Substitutions in a minibinder against a staphylococcal DUF2977 protein

The target, a DUF2977 domain-containing protein from Staphylococcus (possibly just one domain of it): MQILVKDKYIVSYAQVGGVKDGIDIDGTTIPNDFFDSFEPNKYLYVNGIVISNEDYKENTGVYTPSNVELQMASTQMQLTKTAVQLHATQKELANMVLEDSKKDERIQILEQQQASTLLEIAKLKGGK

The starting design, a 90-residue minibinder: SDEEKRRTAALIIQEILSLTSELAEVIVEIKETDDPEEKRELKAEAARINNRIANAYAQLLMVLIGGDADKLANTRRFFKRIGEALLAGV

Co-folded model of the target and the binder:
């Protein structure tokens, strides 16, 4: 993986494709929470080691997205909503298949009970 | 080269799709969970996945359009906030 370092601060990382002017690092030497908790400037690159920035303050600055960023964000929101619906539908389908299988088992049991009852009736008729 | 950019972008898009599928799975679990402790843990997992998605979009745009470190950070923050808004509605 590569990281982009600006004056000891890690401002970006790439797991795929690299980053311009990036530094190659061994992912096994980074904090366990790095990928999950990463924010620009939240981590430092000091003496070949990635450490936490204890003075980190969240950036609240104003940013106006470009039209491309707005379109990609809209696409990601639609993708996420569609993926949620797909996953929910797939789970519902699986449940319906399981319930149908249970109905088949109950029908088979009832058919066996009916056969036993008819056989018992036939025995009573034959025995007089 | 443009061919290398397309190849790298395709890999990042695959990463985004995989992460989005994971996020969707967690969102479904959040909706099905009544236990407040379990729901809180699932929301934290969703937030962690969203953080990775935001980084992937920033890398994707850097590959396709370019930009400096400040642009990367701002793009990443924008996508993170968009995902947070989506998760707040769950």
């Amino acid at each position: 993986m590569q990281i982009l370092v600006k004056d000891k601060y890690i401002v970006s990382y790439a797991q795929v494709g690299g980053v311009k002017d990036g530094i190659d690092i061994d992912g096994t030497t980074i904090p366990n929470d790095f990928f999950d908790s990463f924010e620009p400037n939240k981590y430092l690159y000091v003496n070949g080691i990635v450490i936490s920035n204890e003075d980190y303050k969240e950036n609240t600055g104003v940013y106006t997205p470009s039209n491309v960023e707005l379109q990609m964000a809209s696409t990601q929101m639609q993708l996420t909503k569609t993926a949620v619906q797909l996953h929910a539908t797939q789970k519902e389908l699986a449940n319906m298949v399981l319930e149908d299988s249970k109905k088949d088992e109950r029908i088979q049991i009832l058919e066996q009970q009916q056969a036993s009852t008819l056989l018992e009736i036939a025995k009573l008729k034959g025995g007089k | 080269s443009d061919e290398e950019k397309r190849r790298t972008a395709a890999l990042i898009i695959q990463e985004i799709l995989s992460l989005t599928s994971e996020l969707a799975e967690v969102i479904v679990e959040i909706k099905e969970t009544d236990d407040p402790e379990e729901k809180r843990e699932l929301k934290a997992e969703a937030a962690r996945i969203n953080n990775r998605i935001a980084n992937a979009y920033a890398q994707l745009l850097m590959v396709l359009i370019g930009g400096d470190a400040d642009k990367l950070a701002n793009t990443r923050r924008f996508f993170k906030r968009i995902g947070e808004a989506l998760l707040a509605g769950v």

The site has two parts. One is a long target helix, from about Val68 to Lys91, met by side chains from all three binder helices. The other is a patch of strands, loops and a short helix, including target Ser12, Tyr13 and Phe35 through Pro40, met mostly by the binder's second and third helices.

Every structure and outcome here is computed, and no affinity has been measured. Each mutant is compared with the working design, the best one so far, which at first is the starting design.

Q: What happens with tyrosine in place of Met62, in the binder's second helix?

A: The mutant is expected to be a stronger binder. Methionine has no consistent contact with the target, whereas tyrosine rests against target Val19 and hydrogen-bonds to the backbone of Lys20. A few nonpolar contacts shift elsewhere, but the likely benefit is that a rigid ring with a polar tip engages a loop that methionine leaves unused. Tyr62 joins the working design.

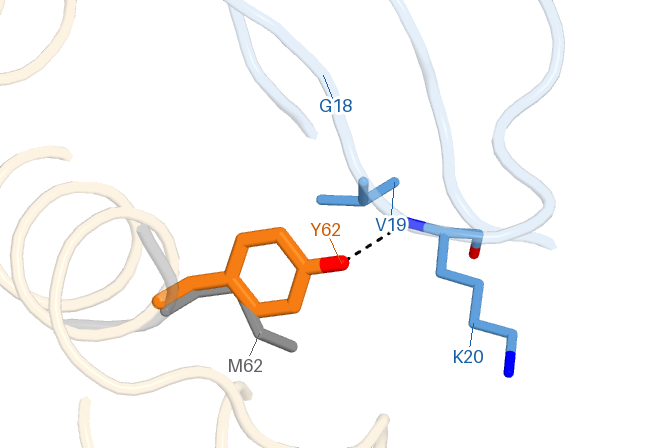
Tyrosine in place of Met62 near target Gly18, Val19 and Lys20, with the old side chain gray, the new one orange and target residues blue. Throughout, dashed lines are the polar contacts of just the one model drawn; some don't hold up in repeat predictions, and the text doesn't count them.

Q: What about histidine in place of Arg76, in the third helix?

A: Predicted binding is essentially unchanged. Arginine lies against target Phe38 and Glu39, forming a salt bridge with the latter. Histidine gives up the bridge but touches Phe38 and Pro40, while binder Ala69 picks up target Lys6 and Val11. These contacts may offset the loss. The working design keeps arginine.

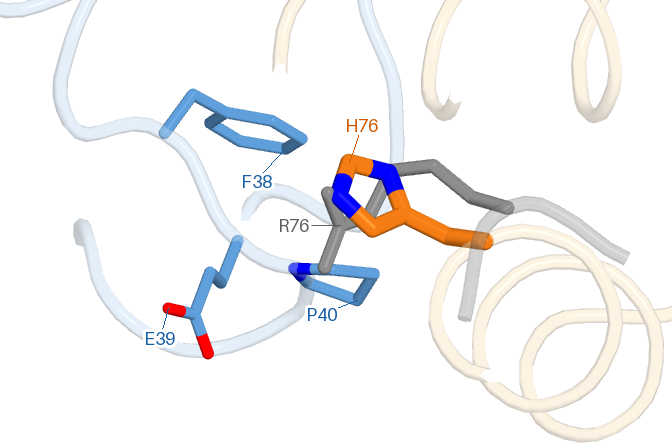
Histidine in place of Arg76, with target Phe38, Glu39 and Pro40.

Q: How does the first helix respond to glycine in place of Ala24?

A: The substitution is predicted to be tolerated. Alanine's methyl group sits against target Ala83, Val84 and His87, which glycine only grazes. Binder Leu23 gains contact with target Thr80, and binder Val28 with His87, perhaps making up the difference. With no clear gain, alanine stays.

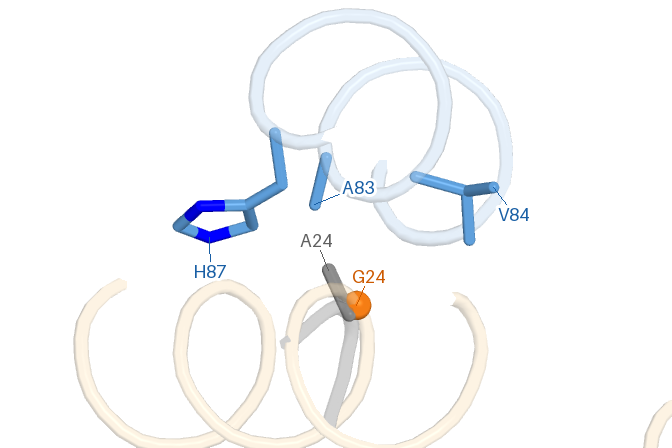
Glycine in place of Ala24, with target Ala83, Val84 and His87.

Q: What follows from tyrosine in place of Phe79, in the third helix?

A: The modelled interface is about as good as before. Both rings lie against target Met72 and Ala73. Tyrosine also touches Glu69 and hydrogen-bonds to its backbone. Burying a hydroxyl costs it its bonds to water, which may be why the new bond brings no net benefit. Phenylalanine is retained.

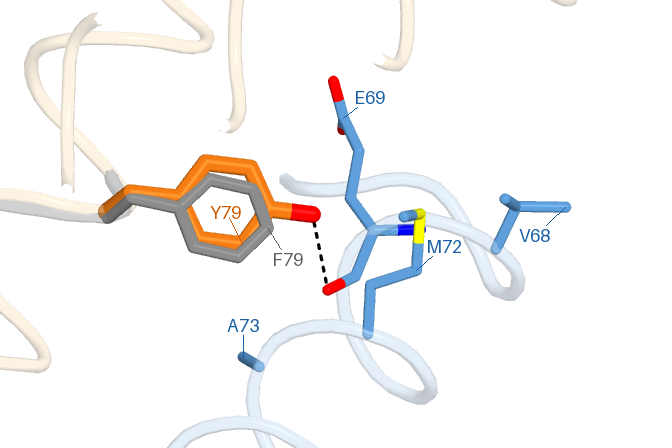
Tyrosine in place of Phe79, with target Val68, Glu69, Met72 and Ala73.

Q: And glycine in place of Asn74, in the same helix?

A: This is expected neither to help nor to hurt. Asparagine leans on target Tyr63, and glycine hardly reaches it. The neighboring binder Thr75, however, gains a hydrogen bond to Tyr63 and contact with target Glu69, so it may take over the role. Asn74 remains.

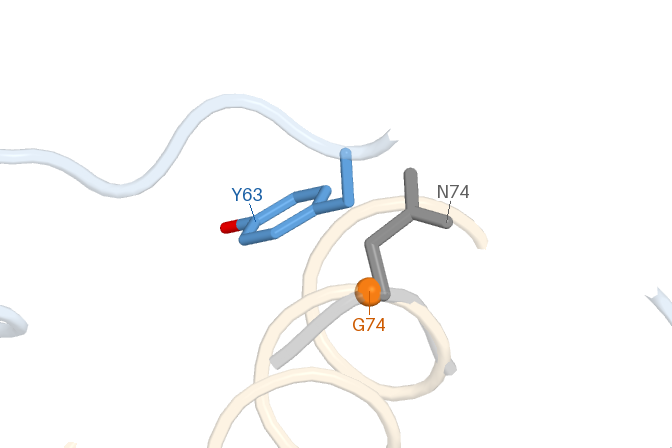
Glycine in place of Asn74, with target Tyr63.

Q: What is the effect of arginine in place of Glu25, in the first helix?

A: Predicted binding stays about level. In these models either side chain only brushes target His87. Even a reversal of charge seems to matter little when a residue is so loosely engaged, and the working design keeps glutamate.

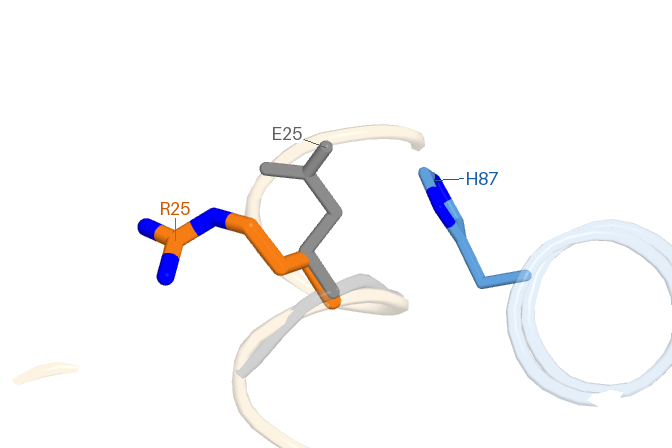
Arginine in place of Glu25, with target His87.

Q: How does the design fare with phenylalanine in place of Asn55, in the second helix?

A: The modelled interface deteriorates. Asparagine hydrogen-bonds to both the backbone and the side chain of target Tyr13. Phenylalanine still touches that residue but can make neither bond. Nearby, binder Asn51 loses its bonds to the backbone of target Phe35 and Phe38, and binder Arg52 loses its salt bridge with target Asp36. The larger, nonpolar ring appears to unsettle a whole polar network, so Asn55 stays.

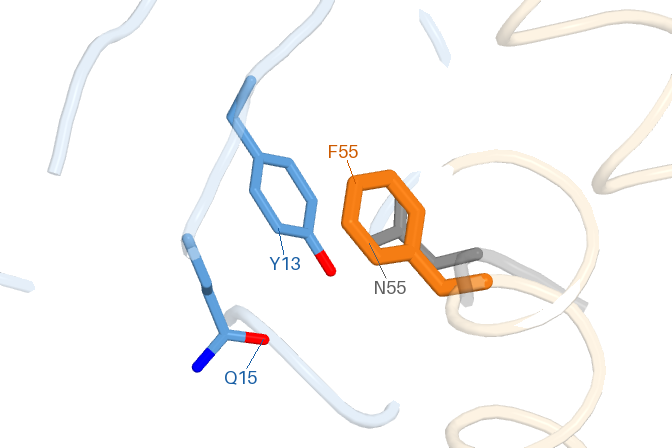
Phenylalanine in place of Asn55, with target Tyr13 and Gln15.

Q: What happens with tryptophan in place of Phe79, in the third helix?

A: The mutant is expected to be a much weaker binder. Tryptophan keeps the contacts with target Met72 and Ala73 and adds Gln76, so the local contacts alone do not explain the drop. Farther off, binder Thr8 leaves target Val16, binder Asn51 loses some contact with target Asp36, and binder Asn55 loses its bond to the target Tyr13 side chain. Since tyrosine is tolerated here, the broader double ring may be shifting how the binder sits. The substitution is discarded.

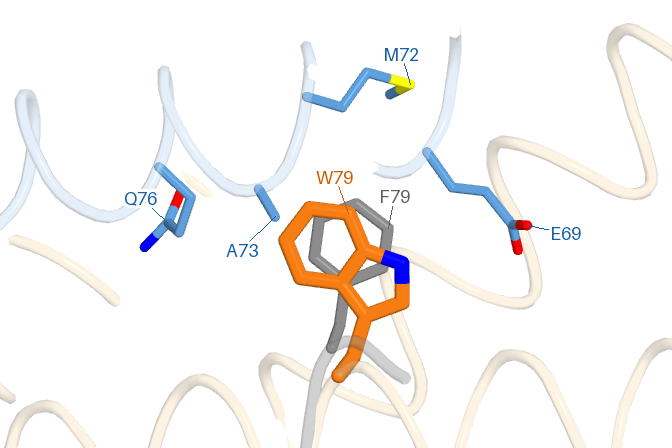
Tryptophan in place of Phe79, with target Glu69, Met72, Ala73 and Gln76.

Q: Next door, what comes of asparagine in place of Phe78?

A: Predicted binding is reduced. Phenylalanine spans target Tyr63, Pro65, Glu69 and Ala73, linking a loop to the long helix. Asparagine reaches only Tyr63 and Pro65, and binder Lys71 also loses its hydrogen bond to Tyr63. A small polar group probably cannot replace the nonpolar surface that the ring buries. Phe78 is kept.

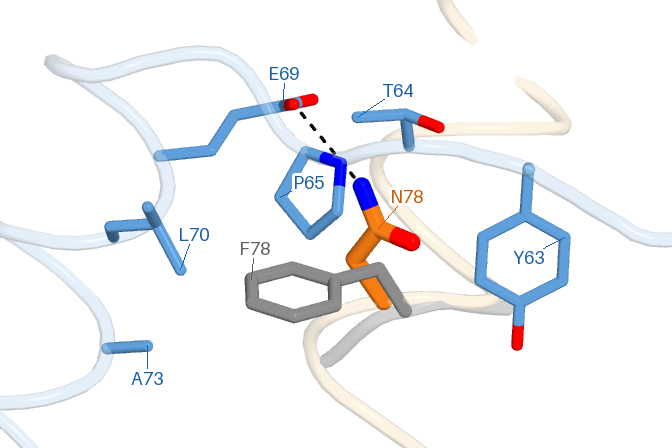
Asparagine in place of Phe78, with target Tyr63, Thr64, Pro65, Glu69, Leu70 and Ala73.

Q: What about leucine in place of Ile82, farther along the third helix?

A: The exchange is predicted to be tolerated, without advantage. Both side chains nestle against target Ala73 and Met77. They match in size and hydrophobicity, and this surface seems indifferent to where the chain branches. Isoleucine stays.

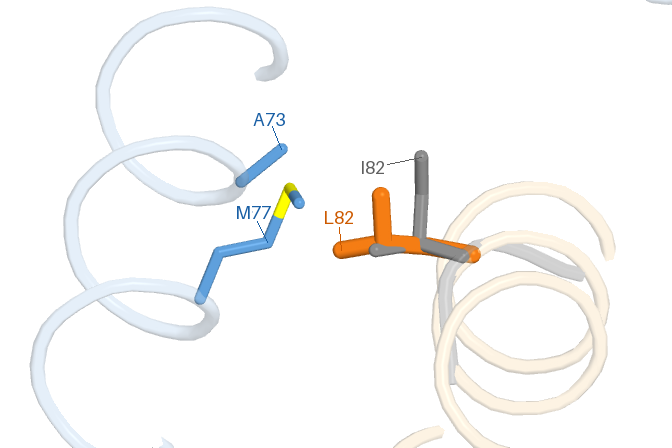
Leucine in place of Ile82, with target Ala73 and Met77.

Q: What does alanine in place of Thr20 do in the first helix?

A: It leaves predicted binding much as it is. Threonine hydrogen-bonds to target Gln76 and touches Leu79 and Thr80, while alanine keeps only Leu79. Binder Tyr57 also loses its bond to Gln76, and binder Ser21 its bonds to target His87. However, Gln76 gains a hydrogen bond from the backbone of binder Phe79 and contact with binder Ile82, so this area may be able to trade partners. Threonine is retained.

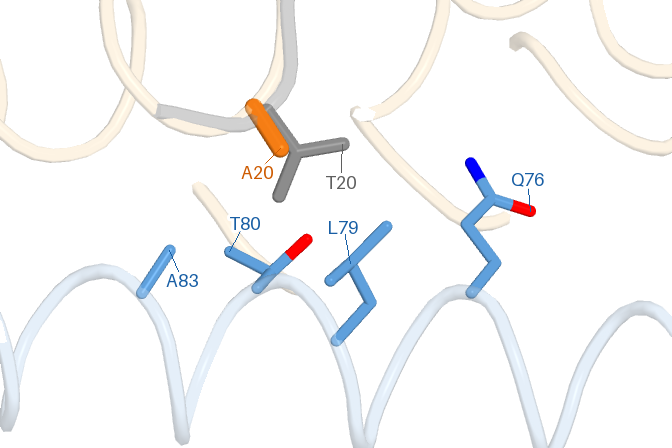
Alanine in place of Thr20, with target Gln76, Leu79, Thr80 and Ala83.

Q: What is the result of leucine in place of Arg52, in the second helix?

A: The substitution is predicted to be damaging. Arginine lies against target Phe35 and forms a salt bridge with Asp36. Leucine preserves only the Phe35 contact, and binder Asn51 also loses some contact with Asp36. Nonpolar contacts gained elsewhere do not make up for this, which suggests that the charge pairing matters. Arg52 stays.

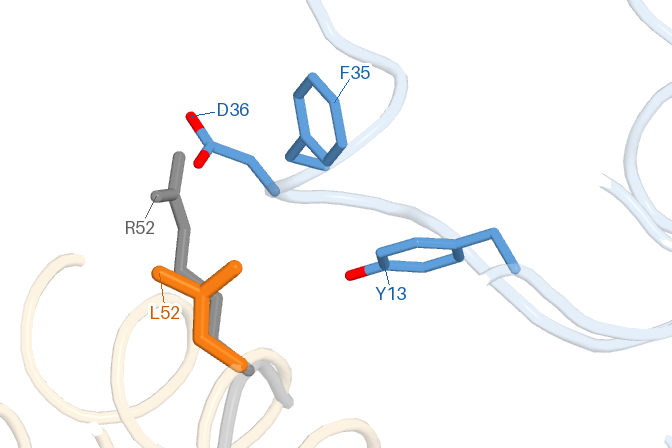
Leucine in place of Arg52, with target Tyr13, Phe35 and Asp36.

Q: How about arginine in place of Lys71, in the third helix?

A: The modelled interface holds about even. Lysine hydrogen-bonds to target Tyr63 and forms a salt bridge with Glu69, whereas arginine finds no lasting partner. The contacts do not show why this costs so little, though polar bonds exposed to water often contribute little overall. Lysine remains.

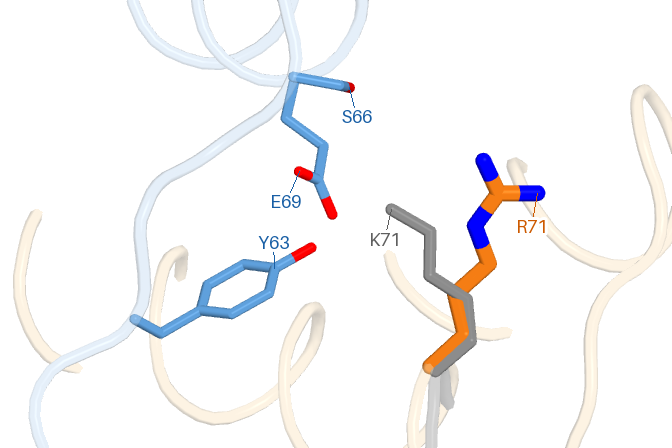
Arginine in place of Lys71, with target Tyr63, Ser66 and Glu69.

Q: And glutamate in place of the adjacent Asp70?

A: Predicted binding is effectively unchanged. Aspartate only skims target Lys6, and the longer glutamate settles on no target residue. Binder Glu32 also loses some contact with target Lys91. Position 70 appears peripheral, and aspartate is kept.

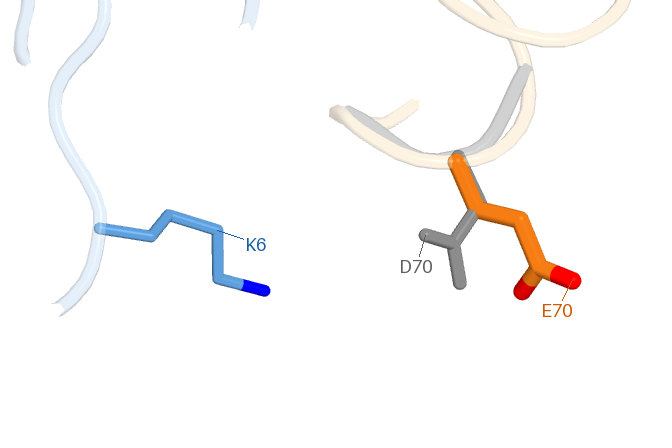
Glutamate in place of Asp70, with target Lys6.

Q: What happens with lysine in place of Arg48, in the second helix?

A: This substitution is expected to help. Both side chains are positively charged and both lie against target Asp36, with no other change in contacts, so the contacts do not explain the gain. The slimmer lysine may simply fit better there. Lys48 joins Tyr62 in the working design.

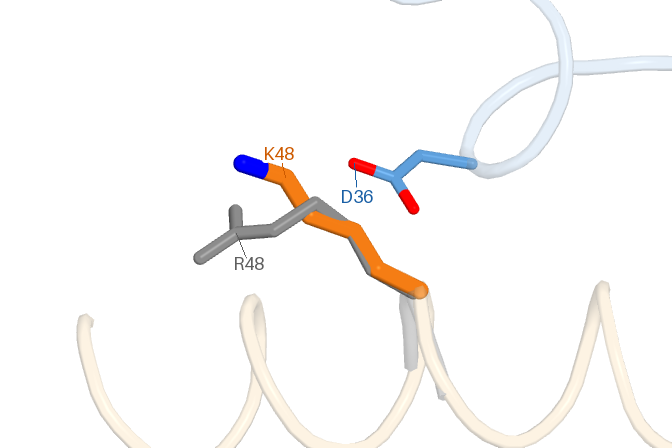
Lysine in place of Arg48, with target Asp36.

Q: With Lys48 present, what does glycine in place of Ala24 do?

A: It is again predicted to be tolerated, with no clear gain. Alanine here meets target Ala83 and Val84, while glycine makes only glancing contact with them and His87. Possible compensation comes from binder Leu23, Glu25 and Ile53, which now touch target Thr80, His87 and Gln76, respectively. Alanine stays.

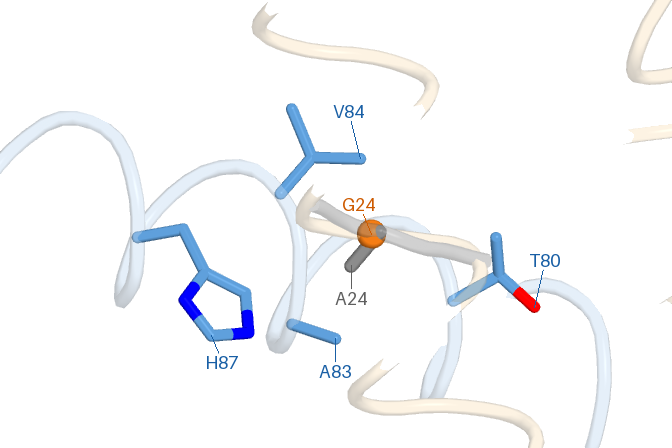
Glycine in place of Ala24, with target Thr80, Ala83, Val84 and His87.

The best design overall carries tyrosine in place of Met62 and lysine in place of Arg48. It is expected to be a much stronger binder than the starting design, and its interface is modelled with confidence.

Its sequence: SDEEKRRTAALIIQEILSLTSELAEVIVEIKETDDPEEKRELKAEAAKINNRIANAYAQLLYVLIGGDADKLANTRRFFKRIGEALLAGV

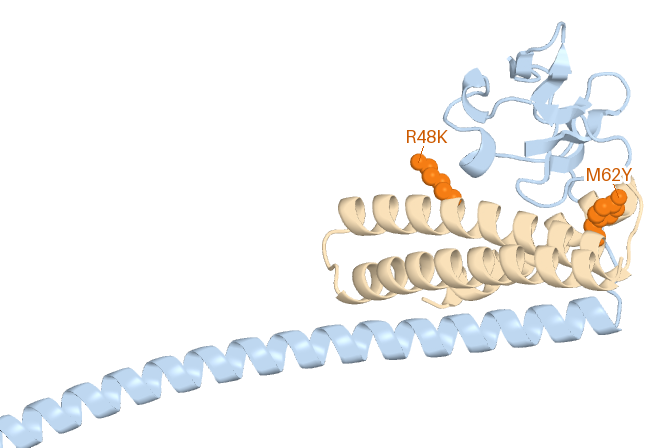
The whole final complex, with the target pale blue, the binder pale orange and the side chains that differ from the start as orange spheres.

What, then, does this target want? Along its long helix and the loop before it, the predictions favor well-fitted nonpolar side chains: an aromatic ring at binder position 78, phenylalanine or tyrosine at 79, and isoleucine or leucine at 82. Binder Ile27, Val28, Leu61 and Leu86 extend that surface, although their contributions are untested.

On the other part of the site, the predictions favor specific polar partners from the second helix. Binder Asn55 bonds to target Tyr13, binder Arg52 pairs with target Asp36, and lysine is preferred to arginine at 48. Binder Asn51 and Gln59 belong to the same network but are also untested. At 62, tyrosine offers both a ring for target Val19 and a hydrogen bond to the Lys20 backbone.

Binder positions 20, 24, 25, 70, 71, 74 and 76 each accept the one substitution tried, some despite losing a hydrogen bond or salt bridge. The predictions argue against nonpolar replacements at 52 and 55, a small polar residue at 78 and, most strongly, the bulk of tryptophan at 79.